The target is a winged helix-turn-helix domain-containing protein from Flammeovirga.

Target sequence: MSIELRSSKLLVALCLNKGKSMQQISKLLGLPLCSYDLNKIAQKLKADGMLTNLEVSPKGIFAEPTEQAMERVNVYAA

Starting nanobody, numbered sequentially: QVQLVESGGGLVQAGDSLRLSCAASGRTTEIMAMAWFRQAPGKEREFVAAILIILGIPTYADSVRGRFTISKDNAKNTVNLRMNSLKSEDTAIYYCAAMSMVNLTGERKQSGYDYWGQGTQVTVSS

This is the structural model for those sequences.
């Protein structure tokens, strides 16, 4: 599974489970991603305009989906 | 690179139930969501139901809520639509569709469903 597909899956799951850490989201999806990989994915998603308020702490990596991200993910329900 | 094949259509009487299936093949790991649309003669194609594959979260058009159930079978890469309490107004060609995660995060968003089946006829006689 490519990094691009992993990033998309993480974004989709975060949009529907706001407030969870990237680690919690990765575990929910069964993706074997360490904190280093998750931080790199989160930084890329932020750079692409999909995440905001990215914070790295001992409790985990947290970020908020942007309005753009929410719109893209919710299009399936139209 | 994703193929969708519908099955389960047919002729039934009002009040009957029917189950449609959609089998996905090819690069199925790219699929974000699968959906059913329908098109009656002389009408525009309309959304019926969708399921977000990675989380199993369904959504329904108001006209079918409470009567239809969309579900997925992860082991077979299939999505099913169970249609209960069928009405003559449900008569249509039902199409399976799939939405890809490819380019979801890119600068140029891709919206809508990328892959479509050939459709299966559902006819409900009164």
């Amino acid at each position: 599974m490519s990094i691009e597909l992993r990033s998309s899956k993480l974004l989709v799951a975060l949009c529907l489970n706001k407030g969870k850490s990237m680690q919690q989201i990765s575990k929910l999806l069964g993706l074997p991603l360490c904190s280093y990989d998750l931080n790199k994915i989160a930084q890329k998603l932020k750079a692409d305009g999909m995440l905001t308020n990215l914070e790295v702490s001992p409790k985990g990596i947290f970020a908020e989906p942007t309005e753009q991200a929410m719109e893209r993910v919710n299009v399936y329900a139209a | 690179q994703v193929q969708l094949v519908e099955s389960g259509g047919g002729l039934v009487q009002a009040g009957d139930s029917l189950r449609l299936s959609c089998a996905a093949s090819g690069r199925t790991t790219e699929i974000m969501a699968m959906a059913w649309f329908r098109q009656a003669p002389g009408k525009e194609r309309e959304f019926v139901a969708a399921i977000l594959i990675i989380l199993g979260i369904p959504t329904y058009a108001d006209s079918v809520r409470g009567r239809f159930t969309i579900s997925k079978d992860n082991a077979k890469n299939t999505v099913n639509l169970r249609m209960n309490s069928l009405k003559s107004e449900d008569t249509a060609i039902y199409y399976c569709a799939a939405m890809s995660m490819v380019n979801l995060t890119g600068e140029r968003k891709q919206s809508g469903y990328d892959y479509w089946g050939q459709g299966t006829q559902v006819t409900v006689s009164s």

All structures and binding outcomes here are computed predictions, and none has been measured experimentally.

## Trial 1

In the binder's CDR2, A50 touches target Y76, L52 touches V12, L16 and Y76, and L55 touches A13, L16 and L28. What follows from A to S at position 50, L to F at 52 and L to I at 55?

Prediction: The variant ranks far worse, with no reliable binding pose. Phenylalanine may crowd the nonpolar patch, but any of the three mutations could be responsible. The starting nanobody remains the working design.

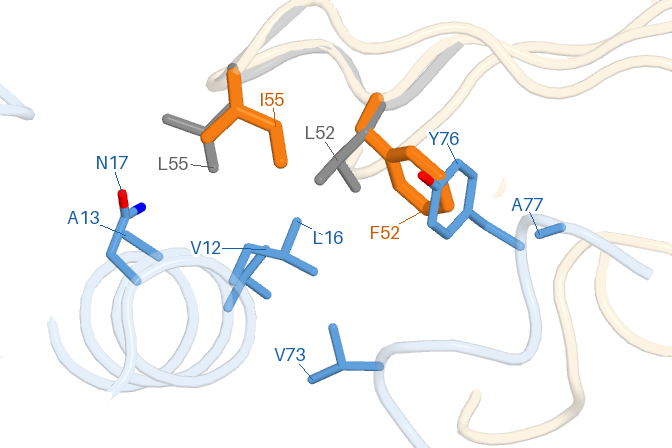
L to F at 52 and L to I at 55, overlaid on the earlier pose (old side chains gray, new orange), near target V12, L16 and Y76 (blue). In every panel, a dashed line is a polar contact in that particular model; some don't hold up in repeat predictions, and the text doesn't count them.

## Trial 2

Binder M32, in CDR1, rests against target V12, V73 and Y76, while CDR2's I54 meets K9, V12 and L29. How do M to F at position 32 and I to V at 54 fare?

Prediction: Computed binding drops sharply, and the nanobody's placement becomes uncertain. A rigid ring may not fit where flexible methionine lies between helices, and valine has less reach.

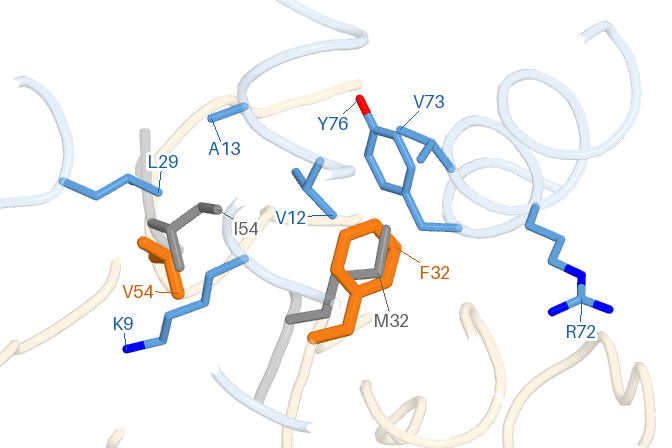
M to F at 32 and I to V at 54, near target K9, V12 and Y76.

## Trial 3

Binder L52 contacts target V12, L16 and Y76, and its CDR2 neighbour I57 shares L16. What happens with L to V at position 52 and I to V at 57?

Prediction: The modelled interface deteriorates greatly. The nanobody sits differently, with V52 on target E4 and L5, and V57 on E4. The shorter side chains probably cannot hold the original patch.

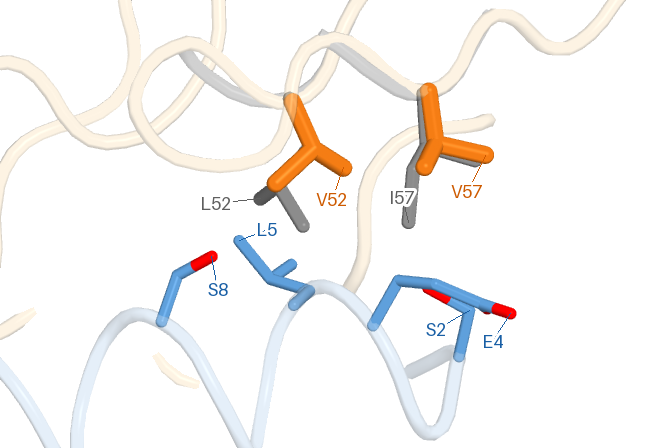
Valines at 52 and 57 near target E4 and L5, with the old binder overlaid on the new pose.

## Trial 4

Binder L52 covers target V12, L16 and Y76. In CDR3, M99 touches target V75 and Y76, and L104 touches S8 and R72. What comes of L to I at position 52, M to Y at 99 and L to Q at 104?

Prediction: Predicted binding is much weaker, and no dependable pose emerges. Altered branching, added bulk and new polarity could each disturb the packing.

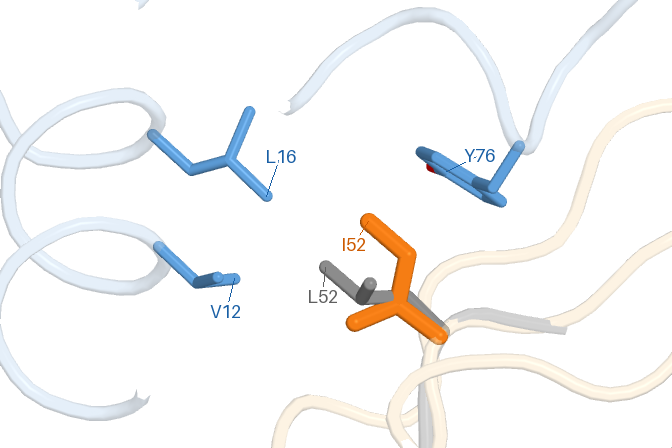
L to I at 52, overlaid near target V12, L16 and Y76.

## Trial 5

Binder L52 and L55 both lean on the target helix bearing L16. How does CDR2 take L to M at position 52 and L to Y at 55?

Prediction: The pair ranks far worse, leaving the pose unresolved. Methionine may lose leucine's fit, or tyrosine's hydroxyl may be poorly suited to the nonpolar surface.

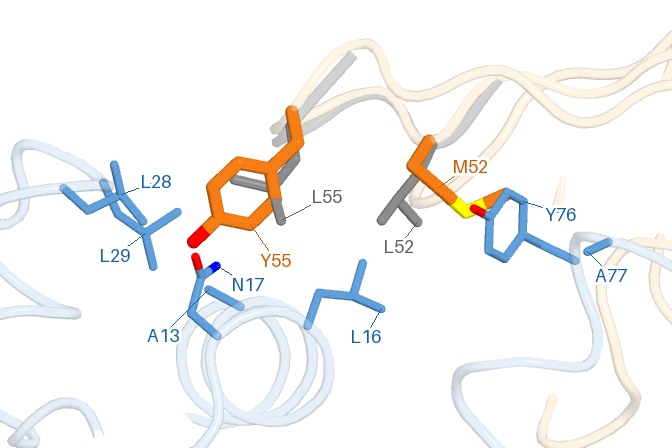
L to M at 52 and L to Y at 55, overlaid near target L16 and L28.

## Trial 6

Binder L52 meets target V12, L16 and Y76, L104 meets S8 and R72, and CDR3's G112 grazes V75. What about L to I at position 52, L to Q at 104 and G to E at 112?

Prediction: These mutations are expected to hurt badly, and give no trustworthy complex. The first two also appear in trial 4, which casts suspicion on them without isolating either.

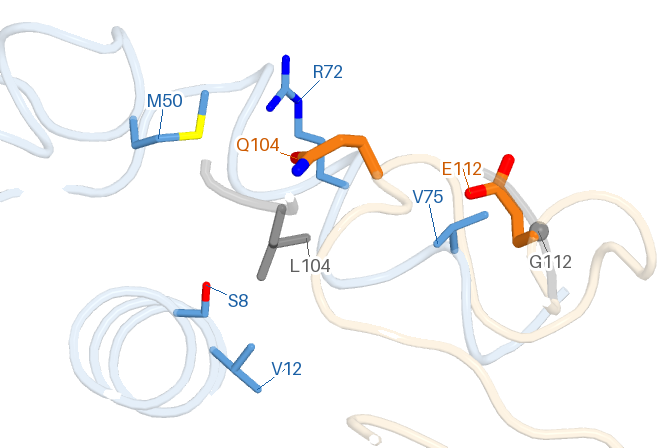
L to Q at 104 and G to E at 112, overlaid near target R72 and V75.

## Trial 7

In CDR3, binder T105 touches target L45 and M50, E107 brushes R72, and K109 has no lasting contact. What follows from T to S at position 105, E to R at 107 and K to W at 109?

Prediction: The modelled interface improves, and this becomes the working design. Binder S105 lies against target D48 and M50, hydrogen-bonds to D48 and makes a backbone hydrogen bond with R72. Binder W109 covers target R72 and V75, while R107 finds no steady partner. Elsewhere, binder L104 gains target L11 and S111 gains V75, but Y113 loses its packing against Y76.

Tryptophan's broad ring suits valine and the long arginine side chain, so it plausibly contributes, though its effect is not isolated.

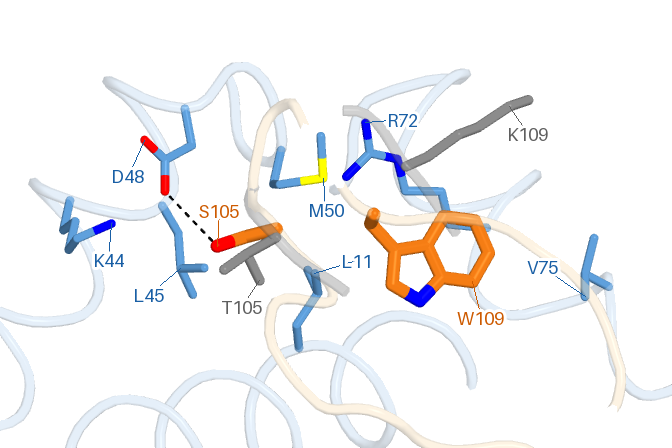
T to S at 105 and K to W at 109, near target D48, R72 and V75.

## Trial 8

Binder T29 (CDR1) skims target L5 and K9, I51 (CDR2) skims Y76, and G112 now has no stable contact. How do T to A at position 29, I to V at 51 and G to Y at 112 fare?

Prediction: Computed binding falls steeply, with no settled pose. Such slight contacts do not explain this, though replacing glycine might reshape CDR3.

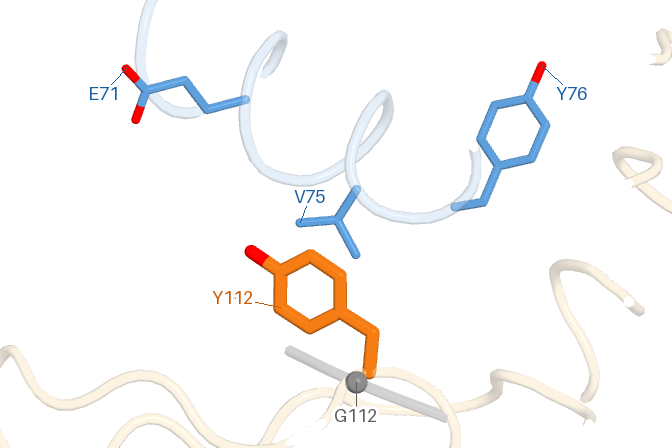
G to Y at 112, overlaid near target E71, V75 and Y76.

## Trial 9

Binder I54 touches target K9, V12 and L29, while I57 touches L16 and has a backbone hydrogen bond with Y76. What do I to W at position 54 and I to L at 57 do?

Prediction: The variant ranks far below the working design and cannot be placed reliably. Tryptophan may be too large for this spot.

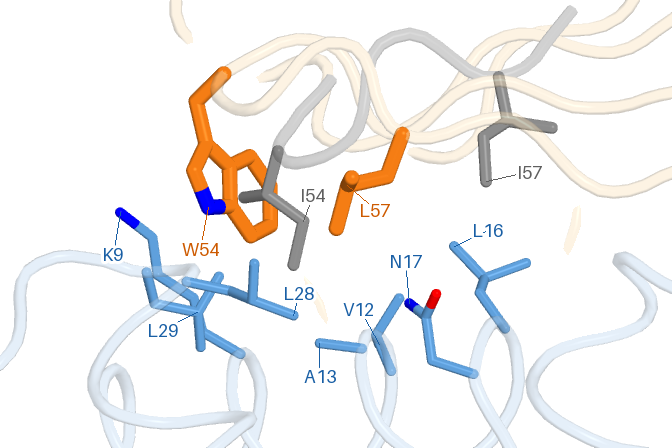
I to W at 54 and I to L at 57, near target K9, V12 and L16.

## Trial 10

Binder I57 rests on target L16, and CDR3's N103 and G106 make backbone hydrogen bonds with target E4 and R72, respectively. What results from I to F at position 57, N to S at 103 and G to L at 106?

Prediction: Predicted binding weakens greatly, and the new contacts are uncertain. Glycine may allow a close backbone approach that leucine obstructs.

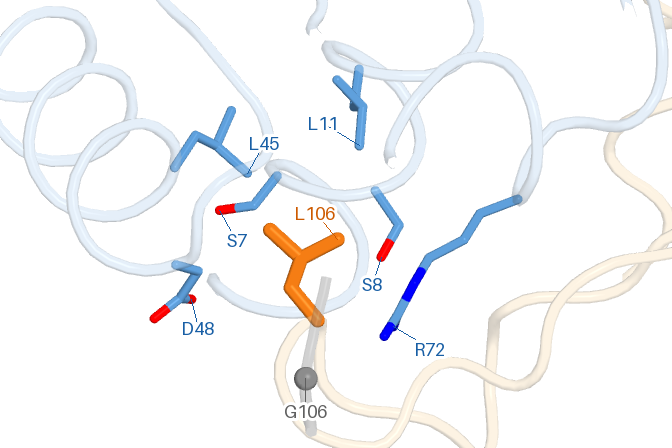
G to L at 106, near target L11, L45 and R72.

## Trial 11

Binder G106 hydrogen-bonds through the backbone to target R72, whereas G112 lacks a regular partner. What happens with G to R at position 106 and G to L at 112?

Prediction: The modelled interface deteriorates severely, losing any clear pose. CDR3 may need glycine's backbone freedom, and the new arginine could repel target R72.

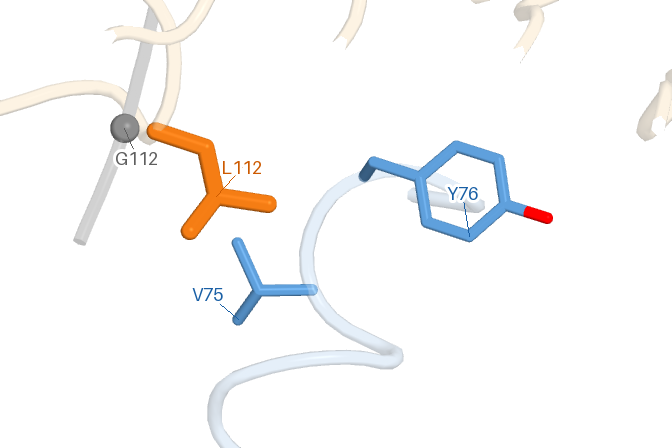
G to L at 112, overlaid near target V75 and Y76.

## Trial 12

Binder E30 (CDR1) grazes target L5, S105 bonds with D48 and R72, and S111 (CDR3) touches V75. How do E to D at position 30, S to P at 105 and S to G at 111 compare?

Prediction: They rank far worse, without a credible pose. Proline lacks serine's hydroxyl and backbone NH, so it may break hydrogen bonds as well as bend the loop.

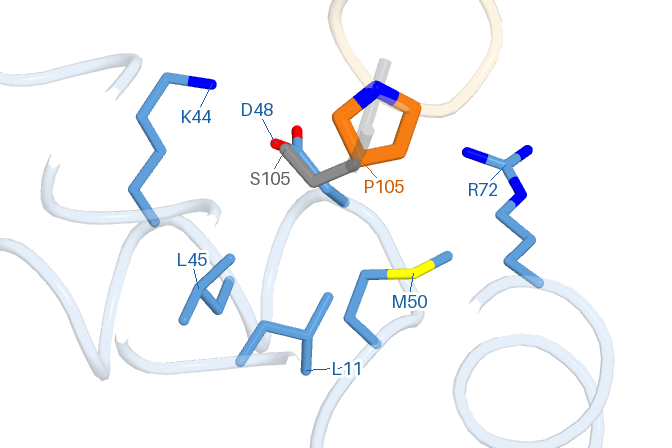
S to P at 105, overlaid near target D48, M50 and R72.

## Trial 13

In CDR3, binder M101 lies along target L5, S8 and K9, with a backbone hydrogen bond to S8, and W109 covers R72 and V75. What about M to P at position 101 and W to F at 109?

Prediction: Computed binding goes far down, and the placement is doubtful. Proline could disrupt the bond to S8, while phenylalanine offers less surface than tryptophan.

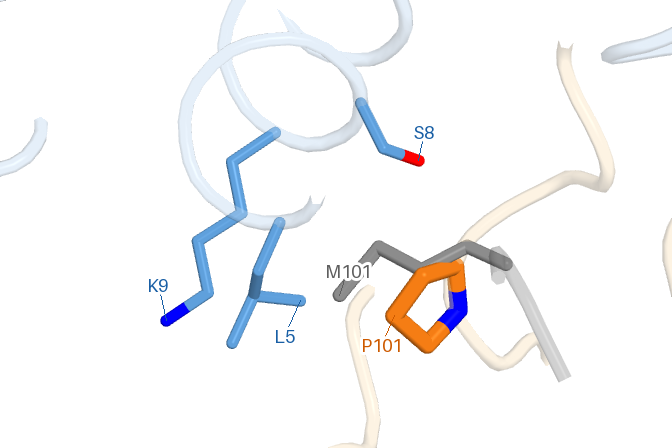
M to P at 101, near target L5, S8 and K9.

## Trial 14

Binder I51 brushes target Y76, L104 touches S8 and L11 and bonds with R72, and S111 meets V75. What comes of I to R at position 51, L to F at 104 and S to L at 111?

Prediction: The combination is expected to hurt greatly, and no firm pose appears. Each side chain grows, so crowding is plausible, within the nanobody or against the target.

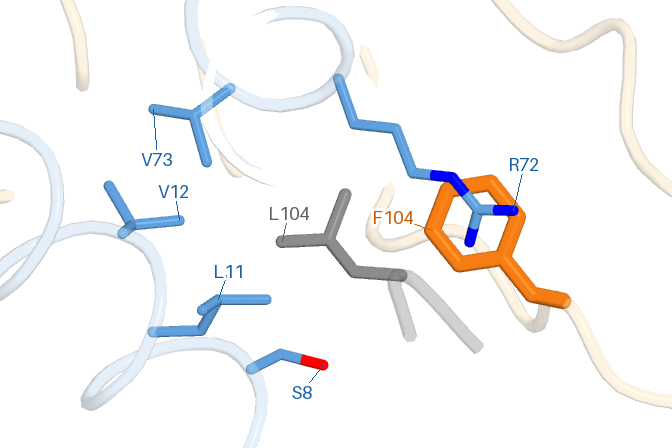
L to F at 104, overlaid near target S8, L11 and R72.

## Trial 15

Binder T59, in CDR2, contacts target Y76 and A77, while M99 contacts V75 and Y76. What follows from T to Y at position 59 and M to I at 99?

Prediction: Predicted binding is far weaker, with no convincing arrangement of the partners. A large ring or a branched chain may fit poorly around target Y76.

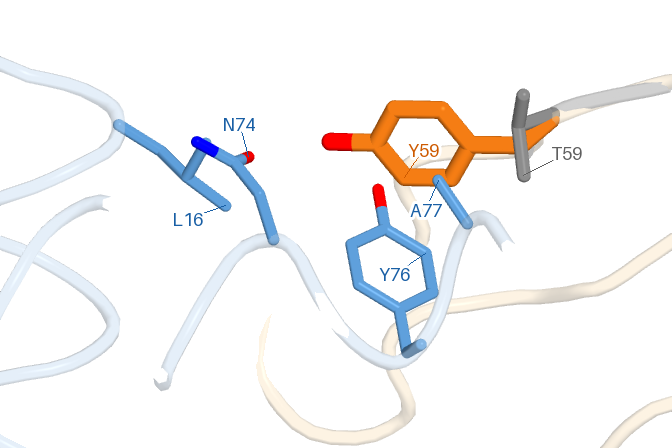
T to Y at 59, overlaid near target Y76 and A77.

## Trial 16

Binder A50 and M99 both press against target Y76. How do A to E at position 50 and M to L at 99 fare?

Prediction: The design ranks much worse, and its pose is undetermined. Glutamate probably brings bulk and charge into a tight nonpolar space, though leucine may also contribute.

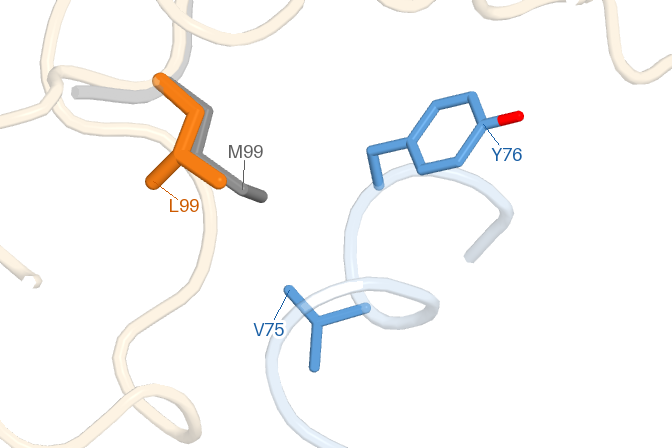
M to L at 99, overlaid near target V75 and Y76.

## Trial 17

Binder L55 touches target A13, L16 and L28, while S105 touches M50 and bonds with D48 and R72. What do L to F at position 55 and S to T at 105 do?

Prediction: Computed binding goes up, and both mutations enter the working design. F55 meets the same three target residues. The restored T105 rests on target L11 and L45, giving up serine's hydrogen bonds. Binder I54, L104 and S111 lose their packing against target L29, L11 and V75, respectively.

Phenylalanine may fill its nonpolar patch more fully, and threonine's methyl group may repay the lost bonds. Their separate effects are unknown.

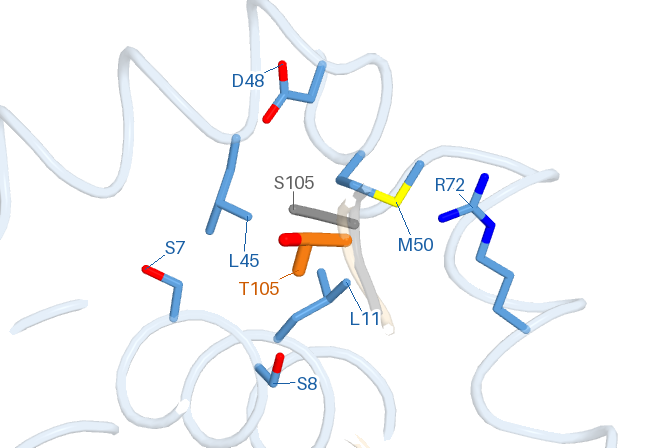
S to T at 105, near target L11, L45 and D48.

## Trial 18

Binder F55 covers target A13, L16 and L28, and M101 runs along L5, S8 and K9. What happens with F to L at position 55 and M to D at 101?

Prediction: The modelled interface deteriorates sharply, with no reliable pose. Earlier working designs tolerate leucine at 55, so aspartate is the likelier cause: short and charged, it probably cannot replace methionine's packing, even near target K9.

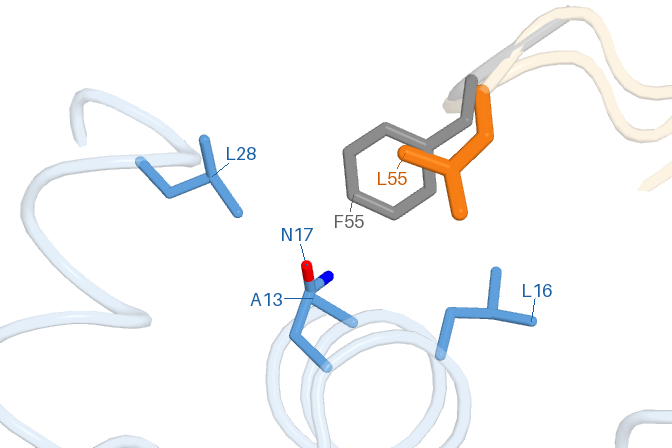
F to L at 55, overlaid near target A13, L16 and L28.

## What the target favors

The best design comes from trial 17, ranks better than the start and has a confidently predicted interface. Its net mutations are L to F at position 55, E to R at 107 and K to W at 109.

Final sequence: QVQLVESGGGLVQAGDSLRLSCAASGRTTEIMAMAWFRQAPGKEREFVAAILIIFGIPTYADSVRGRFTISKDNAKNTVNLRMNSLKSEDTAIYYCAAMSMVNLTGRRWQSGYDYWGQGTQVTVSS

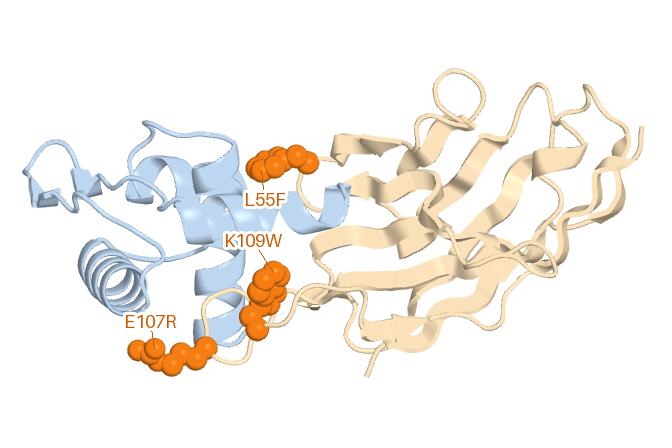
The final complex, with the target pale blue, the binder pale orange and side chains that differ from the start as orange spheres.

The predictions favor a closely fitted, largely nonpolar binding surface. Binder M32, L52, I54 and I57 supply medium-sized hydrophobic side chains around target V12 and L16, with room for phenylalanine at 55. Small A33 and A50 and flexible M99 surround target Y76, whose backbone hydrogen-bonds with binder Y113.

In CDR3, they favor hydrophobic M101 and L104 against target S8, backbone hydrogen bonds to S8 and R72, small threonine or serine at 105, and tryptophan at 109 over target R72 and V75.

They disfavor combinations that replace binder L52, M99, L104, G106 or G112, put proline at 101 or 105, or bring negative charge to 50 or 101. Because every trial combines mutations, these cautions about single positions remain inferences.